# A nanobody against a putative CTAG/Pcc1 family protein

The target was a putative CTAG/Pcc1 family protein from Mesangiospermae.

Target sequence: MAAMASDKAAGQTQWEFSCDLEVDYESEEIASIVYTTLAVDKELQPDKVKRLMSVSNGKLSVHFEAVEARFLRASYSAFVDVLTLATKTVEEFGKGMEL

Starting nanobody, numbered sequentially along the chain: DVQLVESGGGLVQAGGSLRLSCAASGFTDGTAIMYWGRQAPGKGREWVSGIDGHYNLRAYASSVKGRFTISRDNAKNTLYLQMNNLKPEDTALYYCAREYYGYSGERYDYWGQGTQVTVSS

Backbone model:
């Protein structure tokens, strides 16, 4: 979905900084479980950072937009922490279950 | 106590490629997040790409996605940035950075001195 405009308005605070991350779980089921786990979190600073996530072809795709580079960096770092925990949890569950 | 030394910058024609390296020395933690940032003349610093130490989860600024590839070699304590299809707007001083965690859990960044990349049209 390309509903979010990439154009920036002159003279306004803008979502000038963005980045993308993609994780290939090689499993639509696992990617969806991770997505659902992460999707319950609300964005705490919606006027500074926006996060969009989607699942397709066994992959979790994440897009961040931020008003300043420092918020983008901080969002990436915090997201990596949560993603790492979610991924380890799902991997342990998969080993203990017949998948 | 961590030192970061960037190299591999230079002058290159638009459409060309460069590979940047960032050698880390001193005490290093193989699980630390590492980043590339850049600063063009007269502009603020821009975050370019990051890689985590657990799953090698790579993130790219939208302006470089598809053209740049971040990687790391933990045996050599070296971070890389492969830059392809370079454009004049990629001209900047490129810095690598490494997260450092204080014993109370605070996050700090170490930054290198940078390596200049100049892309001519």

All structures and effects on binding were judgments from a prediction model, not measurements.

## CDR1 and CDR2 against the target's helical face

The first design was I33Y+H54N+L57N. Binder Ile33 had rested on target Tyr76, Ser77 and Val80, His54 on target Thr84, and Leu57 on target Val23 and Leu83. Computed binding went down sharply, and the binder could not be reliably placed. A polar amide at position 57 may have suited its greasy surroundings poorly, though any of the swaps could have contributed.

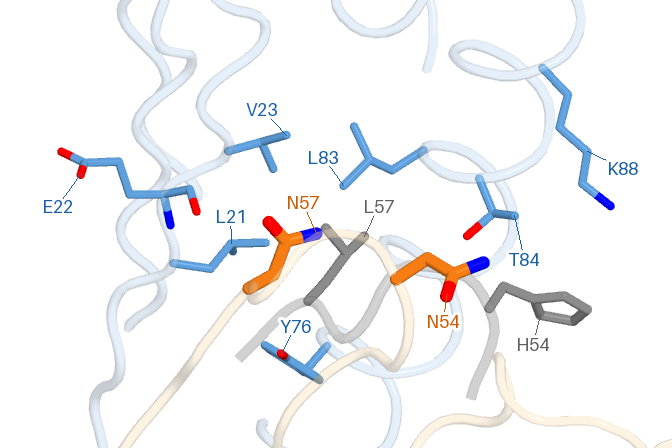
L57N and H54N near target Val23, Leu83 and Thr84, with old side chains gray, new ones orange and target residues blue. Here and below, any dashes link polar atoms that lie close in one sampled model; the text follows the consensus of the predictions, so the two can differ.

I33N+D52W+Y55V also began from the starting sequence. Besides Ile33, it replaced Asp52, which touched target Val80 and made a backbone hydrogen bond to target Tyr76, and Tyr55, which lay on target Thr84 and Thr87. It was expected to be a much weaker binder. No dependable complex emerged, perhaps because tryptophan needed far more room than aspartate.

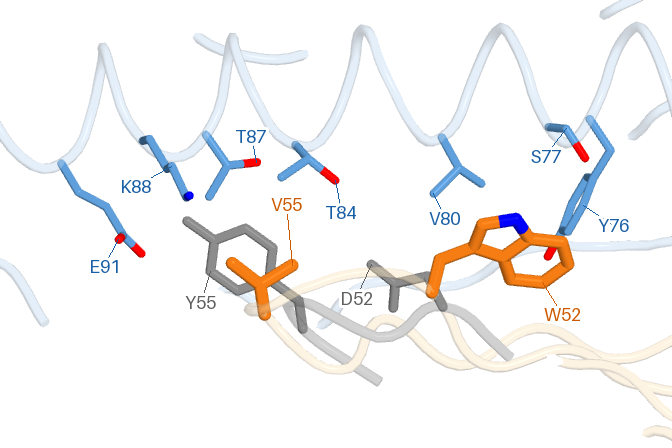
D52W and Y55V beside target Tyr76, Val80, Thr84 and Thr87.

D52Q+H54L+L57D changed CDR2 residues that met target Val80, Thr84 and the Val23/Leu83 patch, respectively. The combination was computed to be very unfavorable, with an uncertain binding position. Burying a carboxylate against hydrocarbon is costly, making binder Asp57 a plausible culprit.

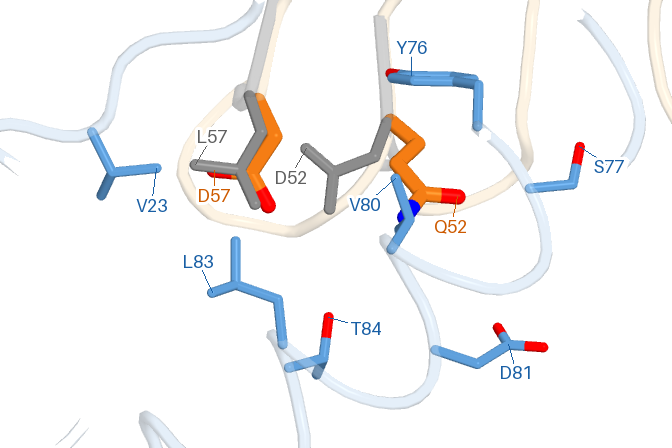
D52Q and L57D, overlaid on the earlier pose, near target Val23, Val80 and Leu83.

In I33D+D52Y, both replaced residues had contacted target Tyr76 and Val80. Computed binding fell steeply, leaving no trustworthy contacts to inspect. The relocated charge or the added ring may have fitted that surface badly.

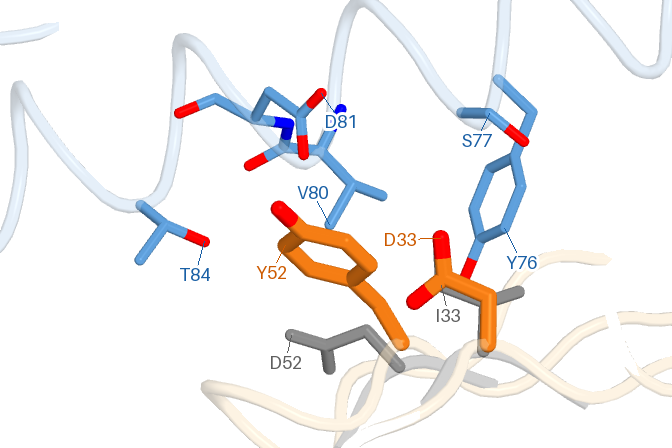
D52Y and I33D, overlaid on the earlier pose, by target Tyr76 and Val80.

I33H+I51V+Y101D again altered the isoleucine over target Val80. Binder Ile51 had bonded to target Tyr76 through its backbone, and Tyr101 had grazed target Asp81. This design was expected to be a weaker binder. Its placement was unclear, although repulsion between the new aspartate and target Asp81 was one possible cause.

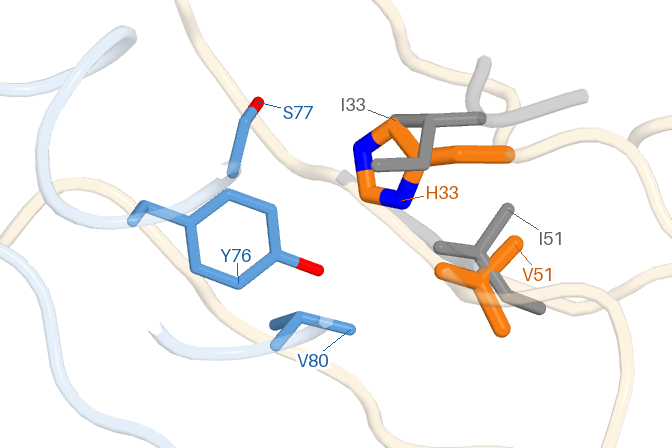
I33H and I51V with target Tyr76, Ser77 and Val80.

I33E+A59S paired another Ile33 swap with one at Ala59, whose methyl group sat against target Leu21 and Tyr76. Computed binding dropped a long way, and no convincing arrangement remained. Both swaps put polar groups into nonpolar contacts, where shedding water may have cost more than it returned.

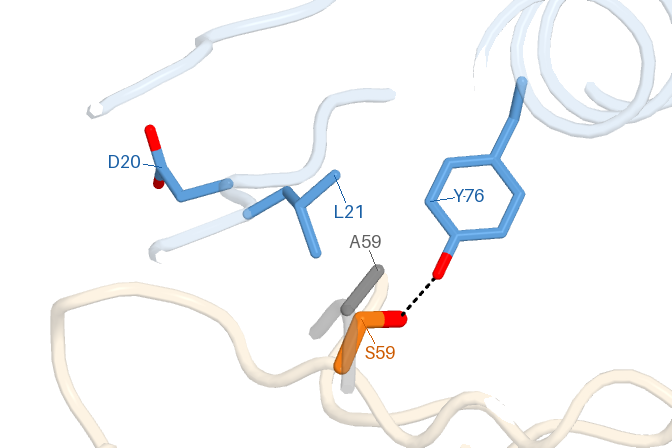
A59S beside target Asp20, Leu21 and Tyr76.

## CDR3 and the flanks of CDR2

Y55H+R107F replaced the tyrosine on target Thr84 and Thr87, along with CDR3's Arg107, which leaned on target Ser77 and formed a salt bridge with target Asp81. The pair was computed to be strongly unfavorable. Without a reliable structure, the smaller ring and the lost charge both remained suspects.

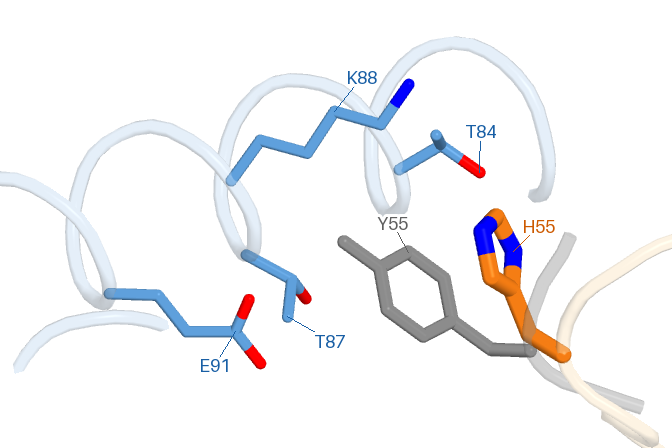
Y55H, overlaid on the earlier pose, near target Thr84, Thr87 and Glu91.

E99A+R107Q was confined to CDR3, changing that same arginine and Glu99, a hydrogen-bond partner of target Ser77. A far weaker binder was predicted, with no settled position. Alanine has no side-chain hydrogen bonds and glutamine no charge, so the loop probably lost polar support.

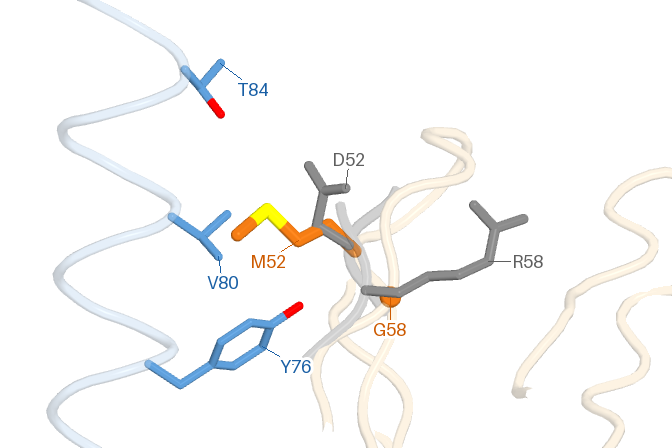
R107Q, overlaid on the earlier pose, by target Ser77 and Asp81.

I51V+D52M+R58G altered two residues whose backbones bonded to target Tyr76, plus Arg58, which brushed target Asp20, Leu21 and Glu22. Computed binding went down heavily, and the complex was poorly defined. Glycine may have loosened the backbone beside the target strand, or Asp52 may have been needed to shape CDR2.

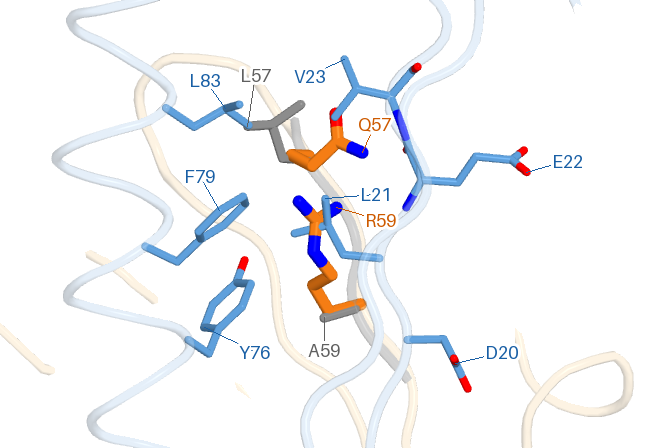
D52M and R58G, overlaid on the earlier pose, with target Tyr76, Val80 and Thr84.

L57Q+A59R+D109E changed the residues covering target Val23 and Leu21, and also Asp109, the salt-bridge partner of target Arg73. These swaps were computed to be highly unfavorable and gave no credible docking. Arginine was plausibly too large for the space that binder Ala59 had occupied.

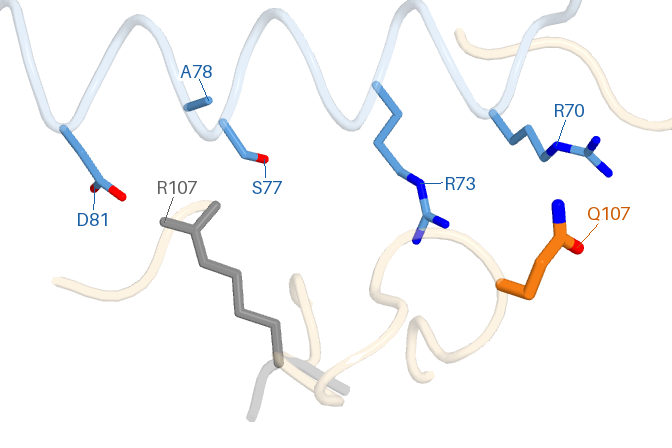
A59R and L57Q, overlaid on the earlier pose, among target Leu21, Val23, Tyr76 and Leu83.

G50L+D52V+Y101R replaced the aspartate on target Val80, together with Gly50 and Tyr101, which only skimmed target Tyr76 and Asp81, respectively. The design was expected to bind much more weakly. Its contacts could not be read with confidence, but leucine may have crowded target Tyr76. The starting sequence was still the working design.

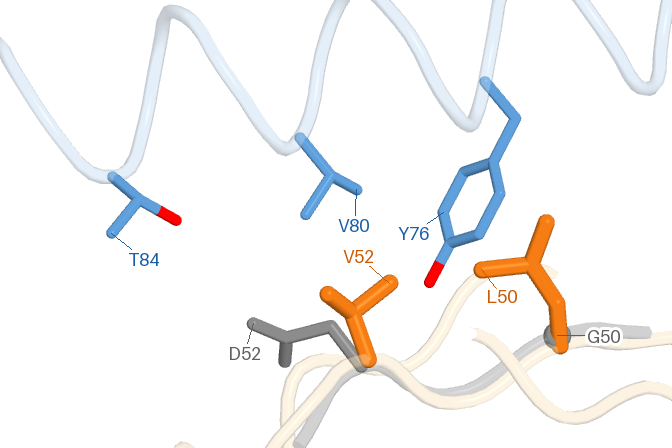
D52V and G50L, overlaid on the earlier pose, near target Tyr76 and Val80.

## Position 57, between helix and strand

I51V+L57I+R107T shortened Ile51, reshaped the leucine on target Val23 and Leu83, and removed the arginine paired with target Asp81. Computed binding went up, and this became the working design. Binder Ile57 reached target Leu21 and Val80 as well as the old partners. Val51 kept its backbone bond to target Tyr76, binder Gly50 gained one, and Thr107 made no lasting contact. A better fit at position 57 may have outweighed the lost salt bridge, although no swap was tested alone.

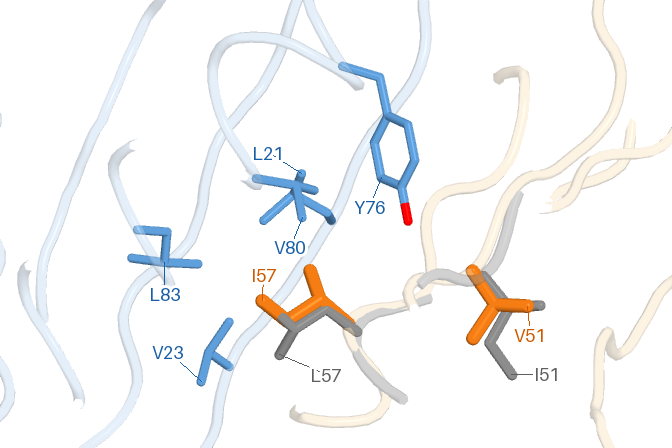
L57I and I51V with target Leu21, Val23, Tyr76, Val80 and Leu83.

Built on that sequence, I33L+H54L+I57F changed the isoleucines that shared target Val80 and the histidine on target Thr84. It was computed to be far less favorable, and the binder's placement became unreliable. All the new side chains were hydrophobic, suggesting that shape, or the polarity of His54, mattered beyond greasiness.

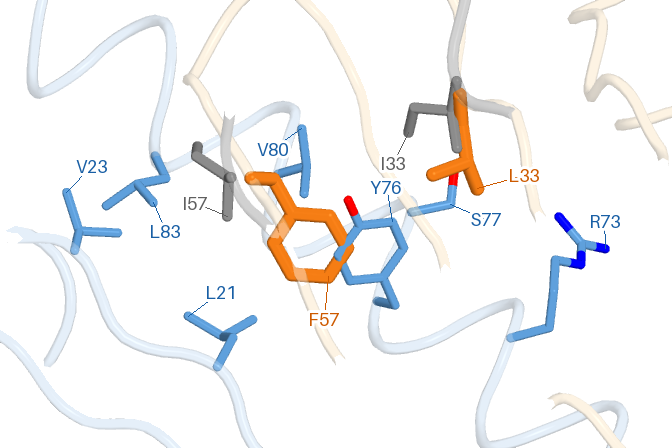
I57F and I33L, overlaid on the earlier pose, near target Val23, Tyr76, Val80 and Leu83.

V51I+I57A restored isoleucine at a position bonded to target Tyr76 and trimmed the side chain spanning target Leu21, Val23, Val80 and Leu83. The result was expected to be a stronger binder, and both swaps were carried forward. Binder Ile51 and Ala57 retained their backbone bonds to target Tyr76, while Gly50 lost its own and position 57 gave up its packing. Binder Arg58 gained a backbone-to-backbone hydrogen bond with target Glu22. The smaller alanine possibly let the two strands pair more closely.

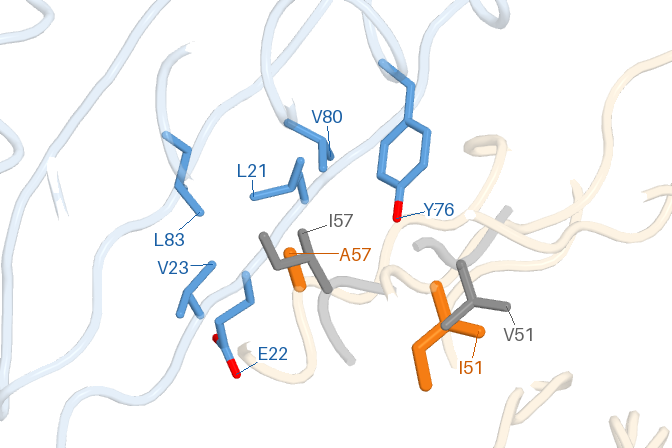
I57A and V51I beside target Leu21, Glu22, Val23 and Tyr76.

## Position 33 and the surrounding loops

Next came I33N+Y55V+R58K. In the working design, Ile33 sat on target Tyr76 and Val80, and Arg58 paired with target Glu22. Binder Tyr55 lay along target Thr84, Thr87, Lys88 and Glu91, hydrogen bonding to the last. Computed binding went down. Lys58 preserved the strand pairing, but Asn33 only grazed target Val80, Val55 reached just target Leu83 and Thr87, and binder Asp52 and Ala57 lost their bonds to target Tyr76. Losing the reach and hydroxyl of Tyr55 was a likely cost.

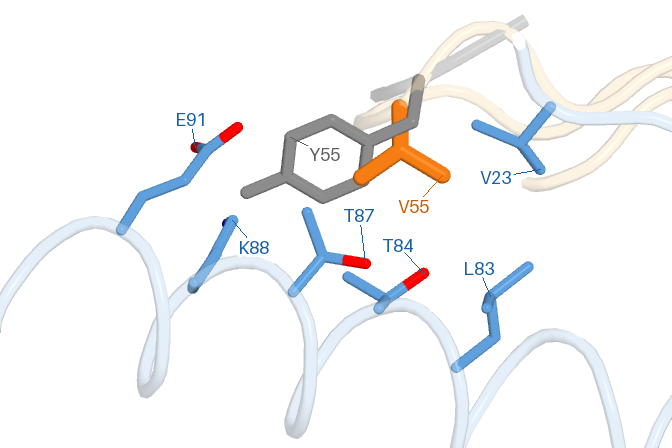
Y55V near target Leu83, Thr87, Lys88 and Glu91.

I33D+I51F put a charge where isoleucine had covered target Tyr76 and Val80, and enlarged Ile51, a backbone partner of that tyrosine. This was expected to be a much weaker binder, with no well-defined complex. The charge may have been poorly accommodated, or phenylalanine may have distorted the base of CDR2.

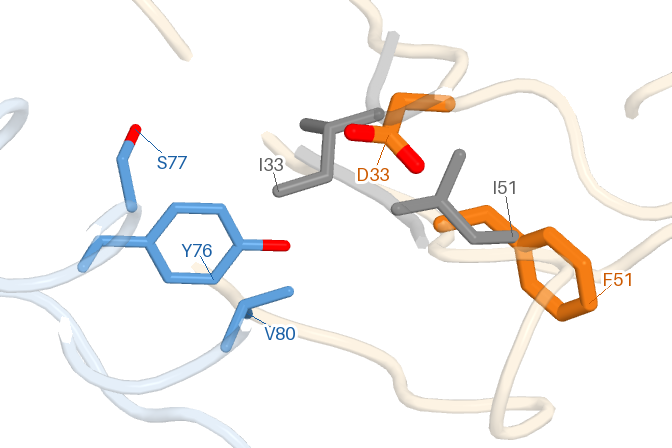
I33D and I51F with target Tyr76, Ser77 and Val80.

I33Q+I51D+D52Y replaced a cluster of residues that all contacted target Tyr76. Computed binding fell markedly. Binder Tyr52 settled on target Tyr76 and Val80, but Gln33 and Asp51 made no consistent contact. Binder His54 left target Thr84, and Tyr55 lost its bond to target Glu91, suggesting that the swaps had displaced the CDR2 tip.

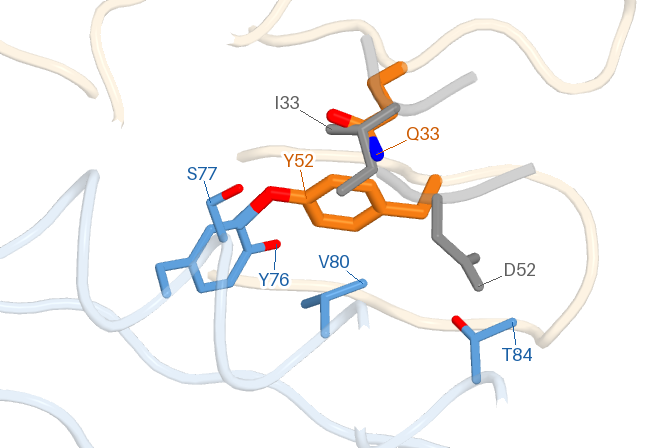
D52Y and I33Q by target Tyr76, Val80 and Thr84.

I33N+Y35A+T107R changed the isoleucine on target Tyr76 and Val80, removed a tyrosine that touched and hydrogen bonded to target Arg73, and replaced the idle Thr107. It was computed to be favorable and became the working design. Binder Arg107 again met target Ser77 and formed the salt bridge with target Asp81, while Asn33 made only glancing contact and Ala35 none that persisted. Binder His54 gained target Lys88 and Ala57 gained target Val23, although CDR2's backbone bonds to target Tyr76 disappeared. The restored charge pair probably helped, and the smaller side chains may have let the binder resettle.

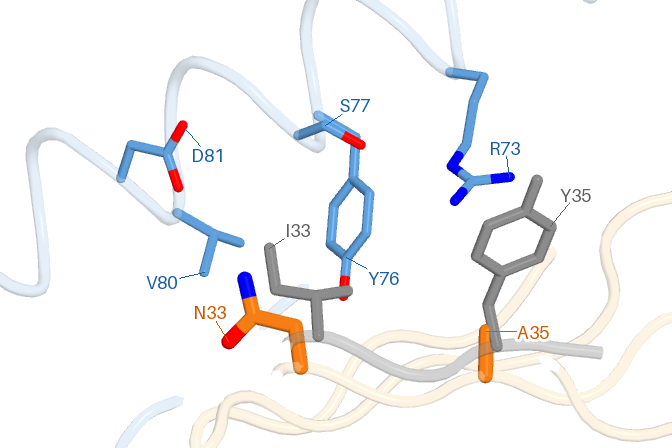
I33N and Y35A near target Arg73, Tyr76, Val80 and Asp81.

## The whole interface

That last design ranked best and was expected to be a far stronger binder than the start, from which it differed by I33N+Y35A+L57A. Its interface was predicted with confidence.

Final sequence: DVQLVESGGGLVQAGGSLRLSCAASGFTDGTANMAWGRQAPGKGREWVSGIDGHYNARAYASSVKGRFTISRDNAKNTLYLQMNNLKPEDTALYYCAREYYGYSGERYDYWGQGTQVTVSS

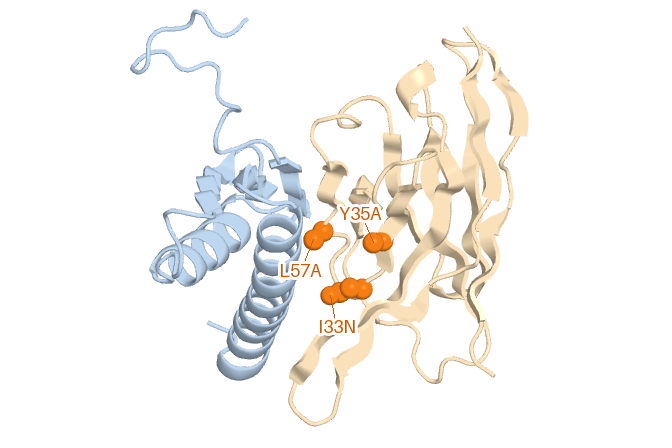
The final complex, with the target pale blue, the binder pale orange and side chains that differ from the start as orange spheres.

The predictions favored a binder that paired with the target's strand, through backbone bonds from binder Arg58, Tyr60 and Ser62 to target Glu22, Asp20 and Ser18. Small nonpolar side chains at binder positions 57 and 59 suited this seam, supported by Trp47 on target Cys19, Arg73 and Tyr76 and by Lys65 opposite target Asp20.

Along the helical face, they favored rings at binder positions 54 and 55, especially a tyrosine reaching target Glu91. CDR3 supplied complementary charges, with Glu99 and Asp109 facing target Arg73 and Arg107 facing target Asp81, although one improved design did without that arginine. Large side chains at binder positions 33 and 35 were dispensable in the final setting.

The predictions argued against polar or aromatic residues at binder position 57, polar or bulky ones at 59, acidic ones at 33, and replacing Asp52, His54 or Tyr55. Because every swap came with others, these preferences were inferences from combinations.